The target is the putative RNA binding protein YcfA (HicA-like mRNA interferase family) from Methanomicrobiaceae.

Target sequence: MPGRKPVSGETVIKILSKEYGFTVSGRSGSHVRLSKETPAGKVGTVVPLHRELKTGTLRGVLKLAKIDPDDFAQYL

Starting minibinder: NLRRLITRIFPEEVEEMKISEEVLREMGAEALRVAMMMAVEDYEEDPDYPWSERDIRDLIRALLSLAIEIVEARRNQ

Predicted starting complex, target first:
Amino acid sequence: MPGRKPVSGETVIKILSKEYGFTVSGRSGSHVRLSKETPAGKVGTVVPLHRELKTGTLRGVLKLAKIDPDDFAQYL
Amino acid sequence: NLRRLITRIFPEEVEEMKISEEVLREMGAEALRVAMMMAVEDYEEDPDYPWSERDIRDLIRALLSLAIEIVEARRNQ
């Protein structure tokens, strides 16, 4: 039985802000846009405001944000 | 290239947001592939709760807005 605890969009946004330095830069309906400046240019991602983000969505959020999923997992 | 695909699938977004070639290039095939991956993998995990058409459109609008933000940041540096 898989036992991974679900994570909400709000939790992902908080971690991205607190631990990875992203700032909310806008919203499109139920999706929040976040970005940050880096030496290589601006990087961003989009997080759905769902109570439970499924695995595919979380993986996509992290890929756009250029965050290693194993690194991100330490904060879950 | 990507402009024709996005225009065919999301004509309202292209018209309303005045999407340029530079923005489409920034969004790129990678962003579209990631969006499709989100929807497909979520469906495989939970087939009873597929992404709605509105969820997909909201995601695409957000990705286009992100691309615009990135392009504009380059112009203002």
């Amino acid at each position: 039985m898989p036992g991974r605890k679900p994570v909400s969009g709000e939790t992902v946004i908080k971690i991205l802000s607190k631990e990875y330095g992203f700032t909310v830069s806008g919203r499109s309906g139920s999706h929040v846009r976040l970005s940050k400046e880096t030496p290589a240019g601006k990087v961003g991602t989009v997080v759905p405001l769902h109570r439970e983000l499924k695995t595919g969505t979380l993986r996509g959020v992290l890929k756009l944000a250029k965050i290693d999923p194993d690194d991100f997992a330490q904060y879950l | 290239n990507l402009r024709r695909l996005i225009t065919r699938i999301f004509p309202e977004e292209v018209e309303e947001m005045k999407i340029s070639e530079e923005v489409l290039r920034e969004m790129g095939a990678e962003a579209l592939r990631v969006a499709m991956m989100m929807a497909v993998e979520d469906y495989e995990e939970d087939p009873d709760y597929p992404w709605s058409e509105r969820d997909i459109r909201d995601l695409i609008r957000a990705l286009l807005s992100l691309a615009i933000e990135i392009v504009e940041a380059r112009r203002n540096q």

All structures and binding effects here are model predictions, and experiments might show something different.

Q: The starting binder is our first template. Is a mutant with Glu45 to Gln, Asp46 to Ser, Glu69 to Phe and Ile70 to Arg a predicted upgrade or downgrade?

A: A large downgrade, with no reliable pose. In the template, Glu45 hydrogen-bonds to target Thr55, Asp46 pairs with target Lys54, Glu69 pairs with target Arg33 and Lys42, and Ile70 touches that same Lys42. Removing three acids and adding a base probably suits this positive surface poorly.

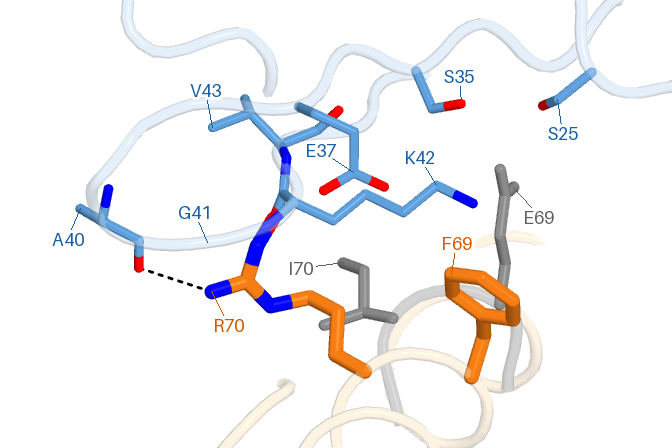
Glu69 to Phe and Ile70 to Arg near target Ser25, Ser35 and Lys42, with old side chains gray, new ones orange and target residues blue. Throughout, dashed lines are the polar contacts of just the one model drawn; the text goes by what most predictions agree on, which may be fewer bonds.

Q: Do Glu45 to Asp and Ile70 to Val weaken predicted binding?

A: Yes, so the template stays. Both side chains shorten. Asp45, in helix 2, loses the hydrogen bonds to target Thr55, and Val70, in helix 3, only grazes target Lys42. The charge is unchanged, so reach may be the problem.

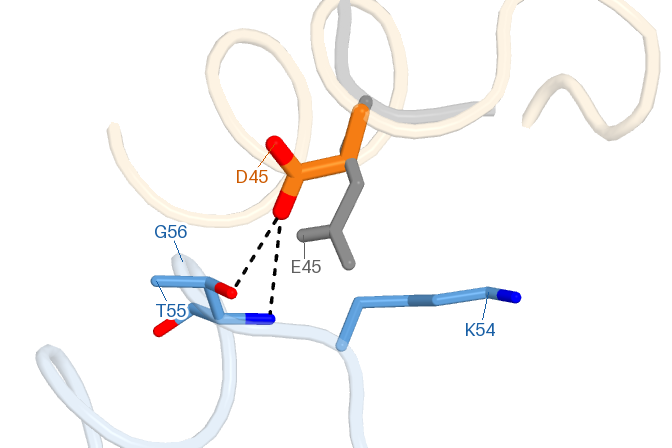
Glu45 to Asp beside target Lys54, Thr55 and Gly56.

Q: How does a mutant with Met37 to Ile and Ala67 to Gly fare in the model?

A: Far better, and it becomes the template. Met37, in helix 2, lay against target Arg59, while Ile37 meets both Arg59 and Lys63. Position 67 has no lasting target contact either way. Elsewhere, binder Trp51 gains target Pro48 and binder Leu63 gains target Val46. The added nonpolar packing may help, but neither replacement can be credited alone.

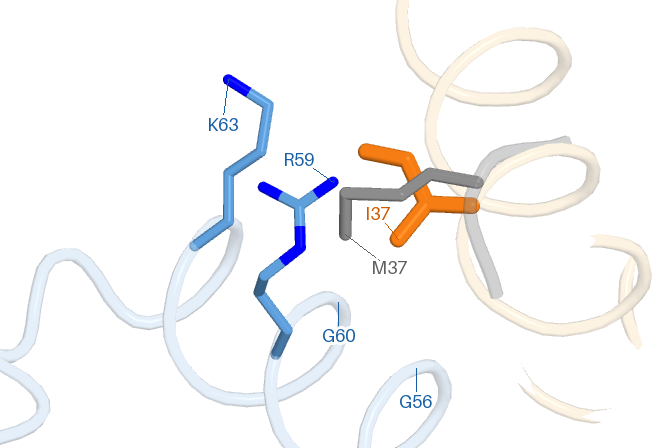
Met37 to Ile beside target Arg59, Gly60 and Lys63.

Q: Is predicted binding worse or better with Ile6 to Val, Pro11 to Leu, Arg33 to Asn and Glu41 to Gly?

A: Better, and all four carry into the new template. Positions 6 and 11, in helix 1, lie off the interface. Asn33 removes a positive charge near target Lys63, while Gly41 gives up a salt bridge to target Arg59. Binder Glu30 and Leu66 also gain contact with target Leu64. These mixed changes leave the cause unclear.

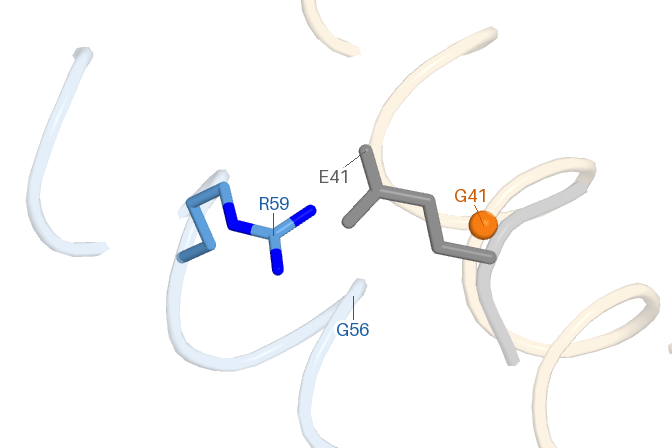
Glu41 to Gly near target Gly56 and Arg59.

Q: Do Ile37 to Phe, Glu45 to Asp, Asp58 to Glu and Leu63 to Lys disrupt the modelled association?

A: Yes, severely, and no dependable pose emerges. In the template these positions meet target Arg59 and Lys63, Lys54 and Thr55, Ser28, and Val46, respectively. A charged lysine facing valine and a shortened acid at 45 are plausible culprits.

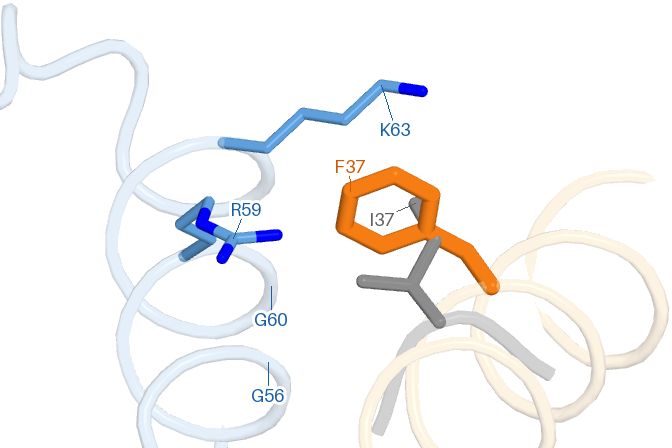
Ile37 to Phe near target Arg59, Gly60 and Lys63.

Q: Are Asp55 to Tyr, Asp58 to Ser, Leu66 to Arg and Ala73 to Asp, all in helix 3, a predicted upgrade or downgrade?

A: A downgrade, despite new hydrogen bonds from Tyr55 to target His50, Ser58 to target His31, and Arg66 to the backbone of target Gly44. Arg66 puts charge where leucine lay against target Leu64, Asp73 nears the like-charged target Glu37, and binder Trp51 loses target His31 and Pro48. These costs may outweigh the gains.

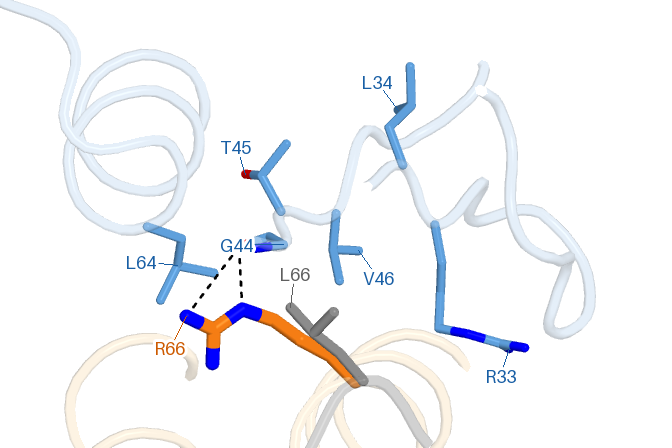
Leu66 to Arg among target Arg33, Gly44, Thr45, Val46 and Leu64.

Q: Do Asn33 to Arg, Ile37 to Met, Gly41 to Glu and Asp55 to Glu make a weaker predicted binder?

A: No, binding is about unchanged, and the template stays. Arg33 only brushes target Lys63, and Met37 keeps isoleucine's partners. Glu41 restores the salt bridge to target Arg59, and Glu55 hydrogen-bonds to target His31 and His50, without net benefit. Since three replacements undo earlier ones, those residues seem unlikely to explain the earlier gains alone.

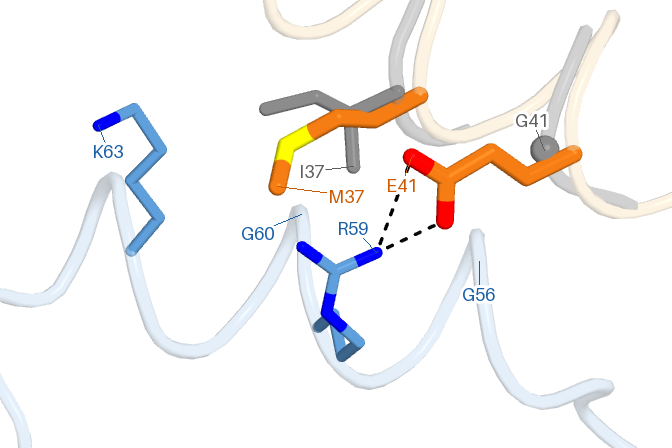
Ile37 to Met and Gly41 to Glu near target Gly56, Arg59 and Lys63.

Q: How do Ile37 to Met and Ser65 to Glu fare in the prediction?

A: About as well as the template, which we keep. Met37 adds contact with target Gly60, and Glu65 turns serine's contact with target Arg33 into a salt bridge. That arginine already pairs with binder Glu69, so another acid may add little.

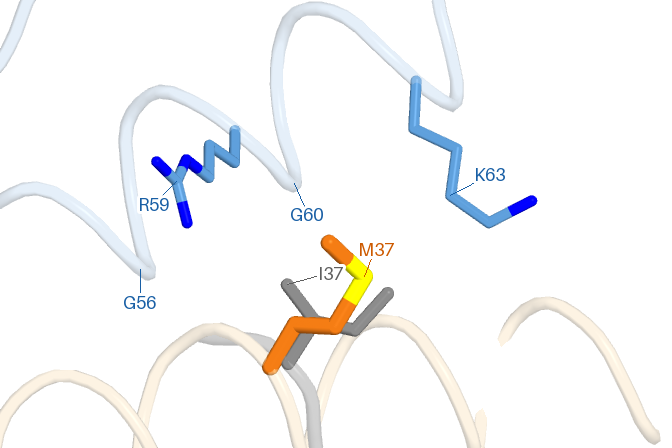
Ile37 to Met against target Arg59, Gly60 and Lys63.

Q: Is modelled binding worse or better with Asp42 to Leu and Asp46 to Met?

A: Much worse. Asp42, in helix 2, hydrogen-bonds to target Thr57 and the backbone of Gly56 and Thr57, while Asp46, in the following loop, pairs with target Lys54. The nonpolar replacements still touch the target but make none of these bonds. An acid probably suits the start of this target helix, where backbone NH groups need partners.

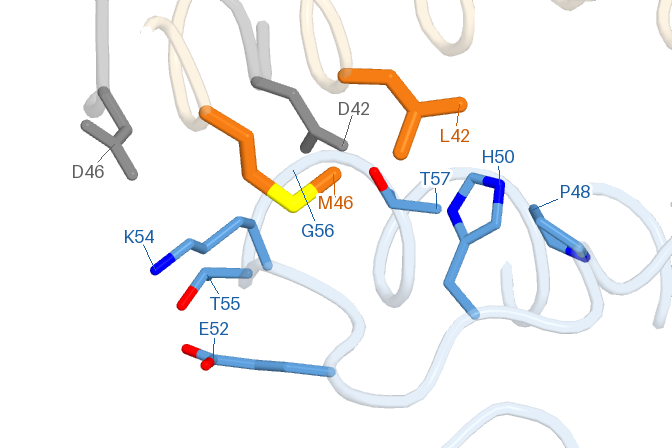
Asp42 to Leu and Asp46 to Met near target Lys54, Gly56 and Thr57.

Q: Do Val34 to Lys and Gln77 to Asn disrupt the predicted association?

A: Yes, badly. Val34, in helix 2, sits against target Gly60 and Leu64, and lysine retains only Leu64. A long, charged side chain likely fits this nonpolar patch poorly. The terminal Gln77 merely grazed target Glu37, so losing that contact probably matters less.

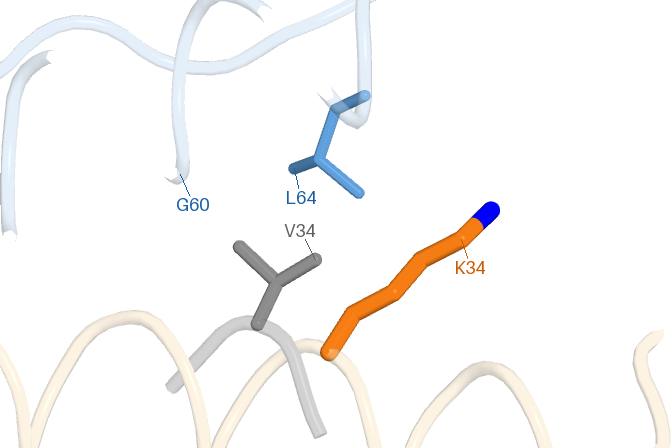
Val34 to Lys beside target Gly60 and Leu64.

Q: Is a mutant with Asp42 to Asn and Ala62 to Lys an upgrade or a downgrade in the model?

A: A steep downgrade. Asn42 resembles aspartate in shape, yet loses the hydrogen bonds to target Gly56 and Thr57, suggesting that charge matters. Lys62, in helix 3, keeps alanine's contact with target Val46 and reaches target His31 and Ser28, but may crowd that space.

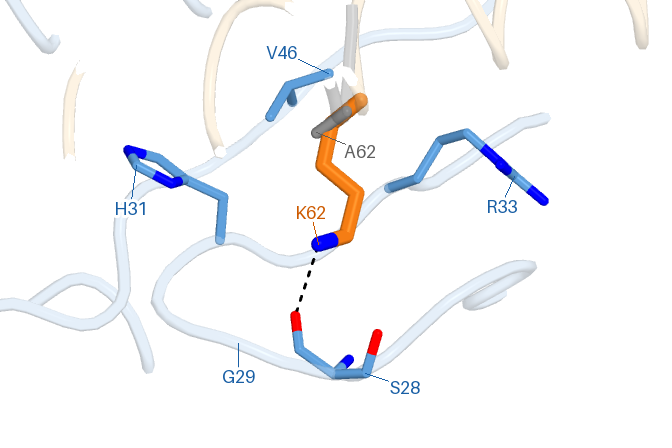
Ala62 to Lys among target Ser28, His31 and Val46.

Q: Are Asp42 to Lys and Asp55 to Phe expected to weaken binding?

A: Yes, greatly. Phe55 rests against target His31 and His50, which aspartate hardly reached. But Lys42 reverses the charge and loses the hydrogen bonds to target Gly56 and Thr57, while binder Glu45 and Asp46 also lose contacts. The damage probably centers on position 42.

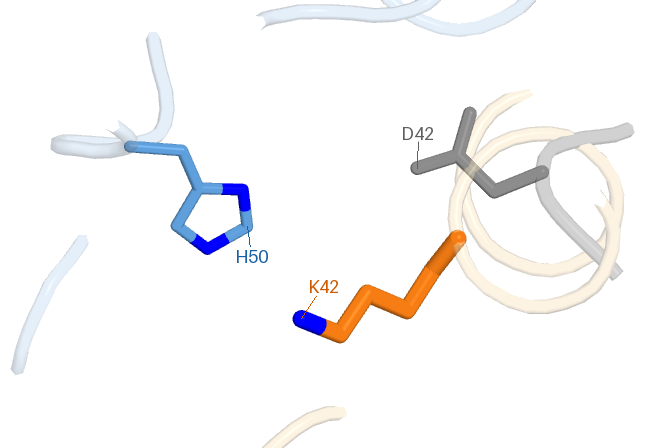
Asp42 to Lys near target His50, with the old binder laid onto the new pose.

Q: How does a mutant with Leu59 to Pro and Leu66 to Lys fare in the model?

A: Far worse, with no trustworthy pose. Leu59 covered target His31, and Leu66 lay against target Arg33, Gly44, Thr45 and Leu64. Proline may distort helix 3, and lysine, like arginine earlier, brings positive charge close to target Arg33.

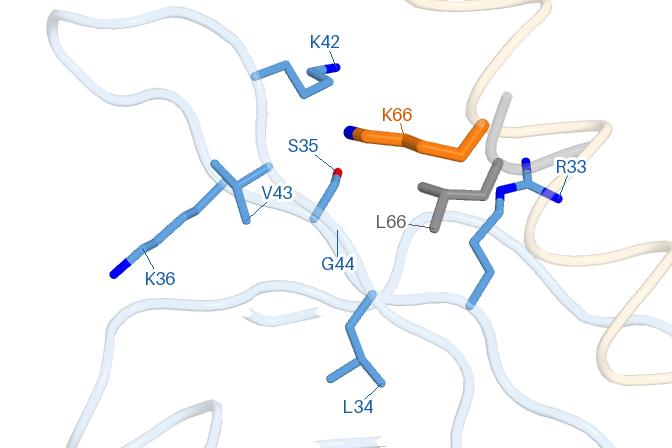
Leu66 to Lys near target Arg33, Lys42 and Gly44, with the mutant laid onto the earlier design's pose.

Q: Is predicted binding worse or better with Val6 to Ile, Met27 to Lys, Ala31 to Leu and Ser65 to Gly?

A: Neither, so the template stays. Position 6 remains off the interface. In helix 2, Lys27 loses a faint contact with target Leu64 while Leu31 gains one. Gly65 swaps serine's packing on target Arg33 for a backbone hydrogen bond. These positions appear tolerant.

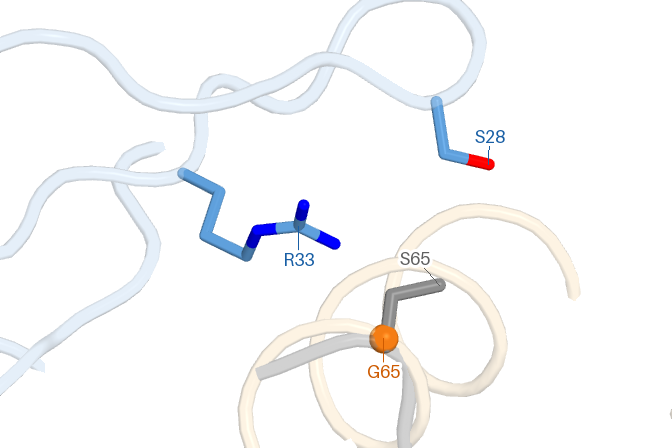
Ser65 to Gly near target Ser28 and Arg33.

Q: Do Ile37 to Leu, Asp42 to Ser, Glu45 to Asp and Leu63 to Phe disrupt the computed association?

A: Yes, strongly, and the binder shifts. Leu37 leaves target Arg59 and Lys63, Ser42 loses the bonds to target Gly56 and Thr57, and Asp45 bonds to target Lys54 instead of Thr55. Phe63 keeps target Val46 and adds Leu64, which apparently cannot offset those losses.

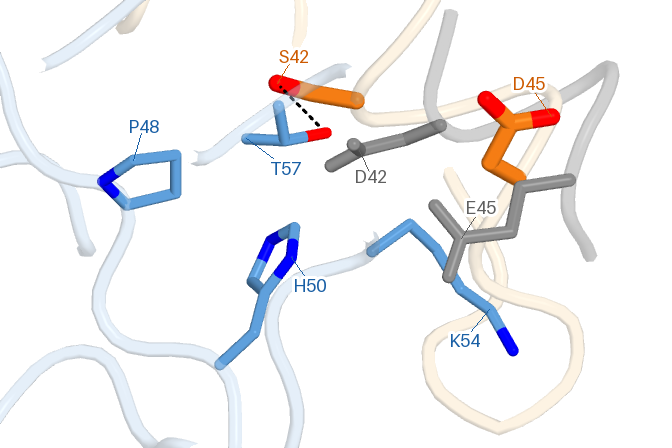
Asp42 to Ser and Glu45 to Asp near target His50, Lys54 and Thr57, with the old binder laid onto the new pose.

Q: Do Asp46 to Glu, Arg61 to Lys, Glu69 to Asp and Ala73 to Leu amount to a predicted upgrade or downgrade?

A: A large downgrade, though every charge is preserved. Glu46 loses target Lys54. Asp69 keeps target Arg33 but loses Ser25, Ser35 and Lys42. Lys61 scarcely reaches target Ser28, and Leu73 touches target Lys42 as alanine did. The acids seem to need a particular length.

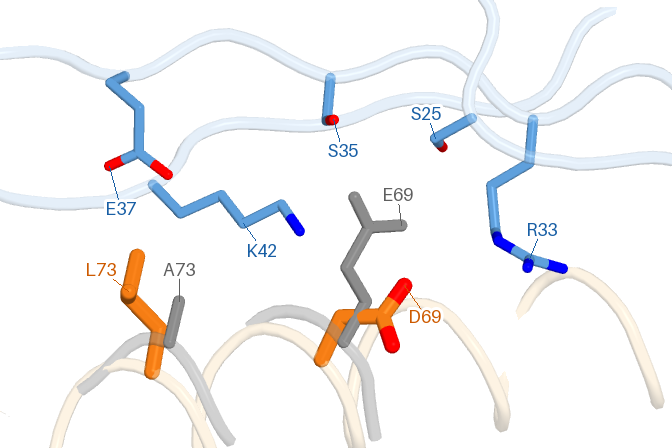
Glu69 to Asp and Ala73 to Leu near target Ser25, Arg33, Ser35 and Lys42.

Q: Do Ile37 to Met and Trp51 to Arg weaken predicted binding?

A: No, it stays about level, and the template stands. Met37 again adds target Gly60. In the loop, Arg51 trades tryptophan's packing on target His31, Pro48 and His50 for hydrogen bonds to His31 and Thr57. Binder Asp42 loses some contacts, so gains and losses may cancel.

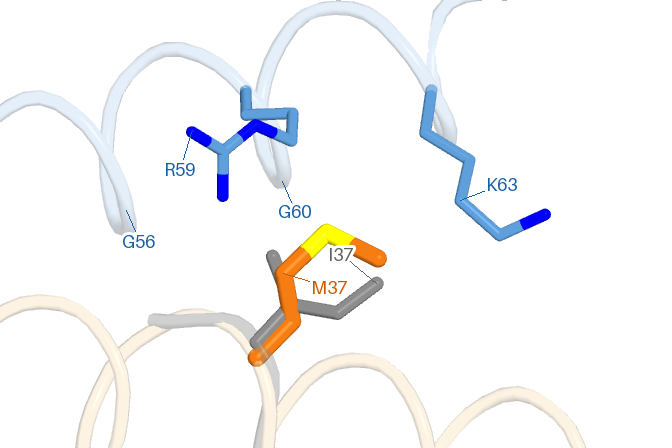
Ile37 to Met near target Gly56, Arg59, Gly60 and Lys63.

The best design overall carries Ile6 to Val, Pro11 to Leu, Arg33 to Asn, Met37 to Ile, Glu41 to Gly and Ala67 to Gly. It is predicted to bind far better than the start, with a confidently modelled interface.

Final sequence: NLRRLVTRIFLEEVEEMKISEEVLREMGAEALNVAMIMAVGDYEEDPDYPWSERDIRDLIRALLSLGIEIVEARRNQ

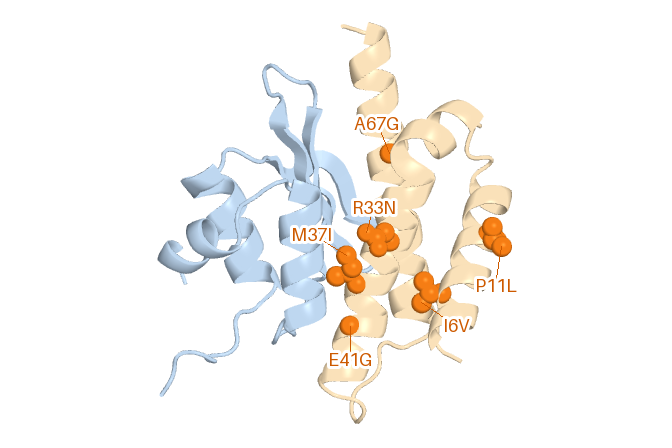
The final complex, with the target pale blue, the binder pale orange and side chains that differ from the start as orange spheres.

What does this target want? Although every comparison changes several residues, the predictions favor precisely placed acids on the binder: Asp42 at target Gly56 and Thr57, Glu45 at target Thr55, Asp46 at target Lys54, and Glu69 among target Ser25, Arg33, Ser35 and Lys42.

They also favor nonpolar packing from two binder helices. In helix 2, Val34, Met38 and either Ile or Met at 37 cover the target helix from Thr57 to Leu64. In helix 3, Leu59, Ala62, Leu63 and Leu66 cover target His31, Gly44 to Val46, and Leu64. Binder positions 33, 41, 51 and 65 look more flexible.

The predictions disfavor neutralizing or resizing the key acids, placing positive charge at binder positions 34, 42, 62, 63 or 66, and putting proline within helix 3. New hydrogen bonds or salt bridges elsewhere do not reliably improve predicted binding.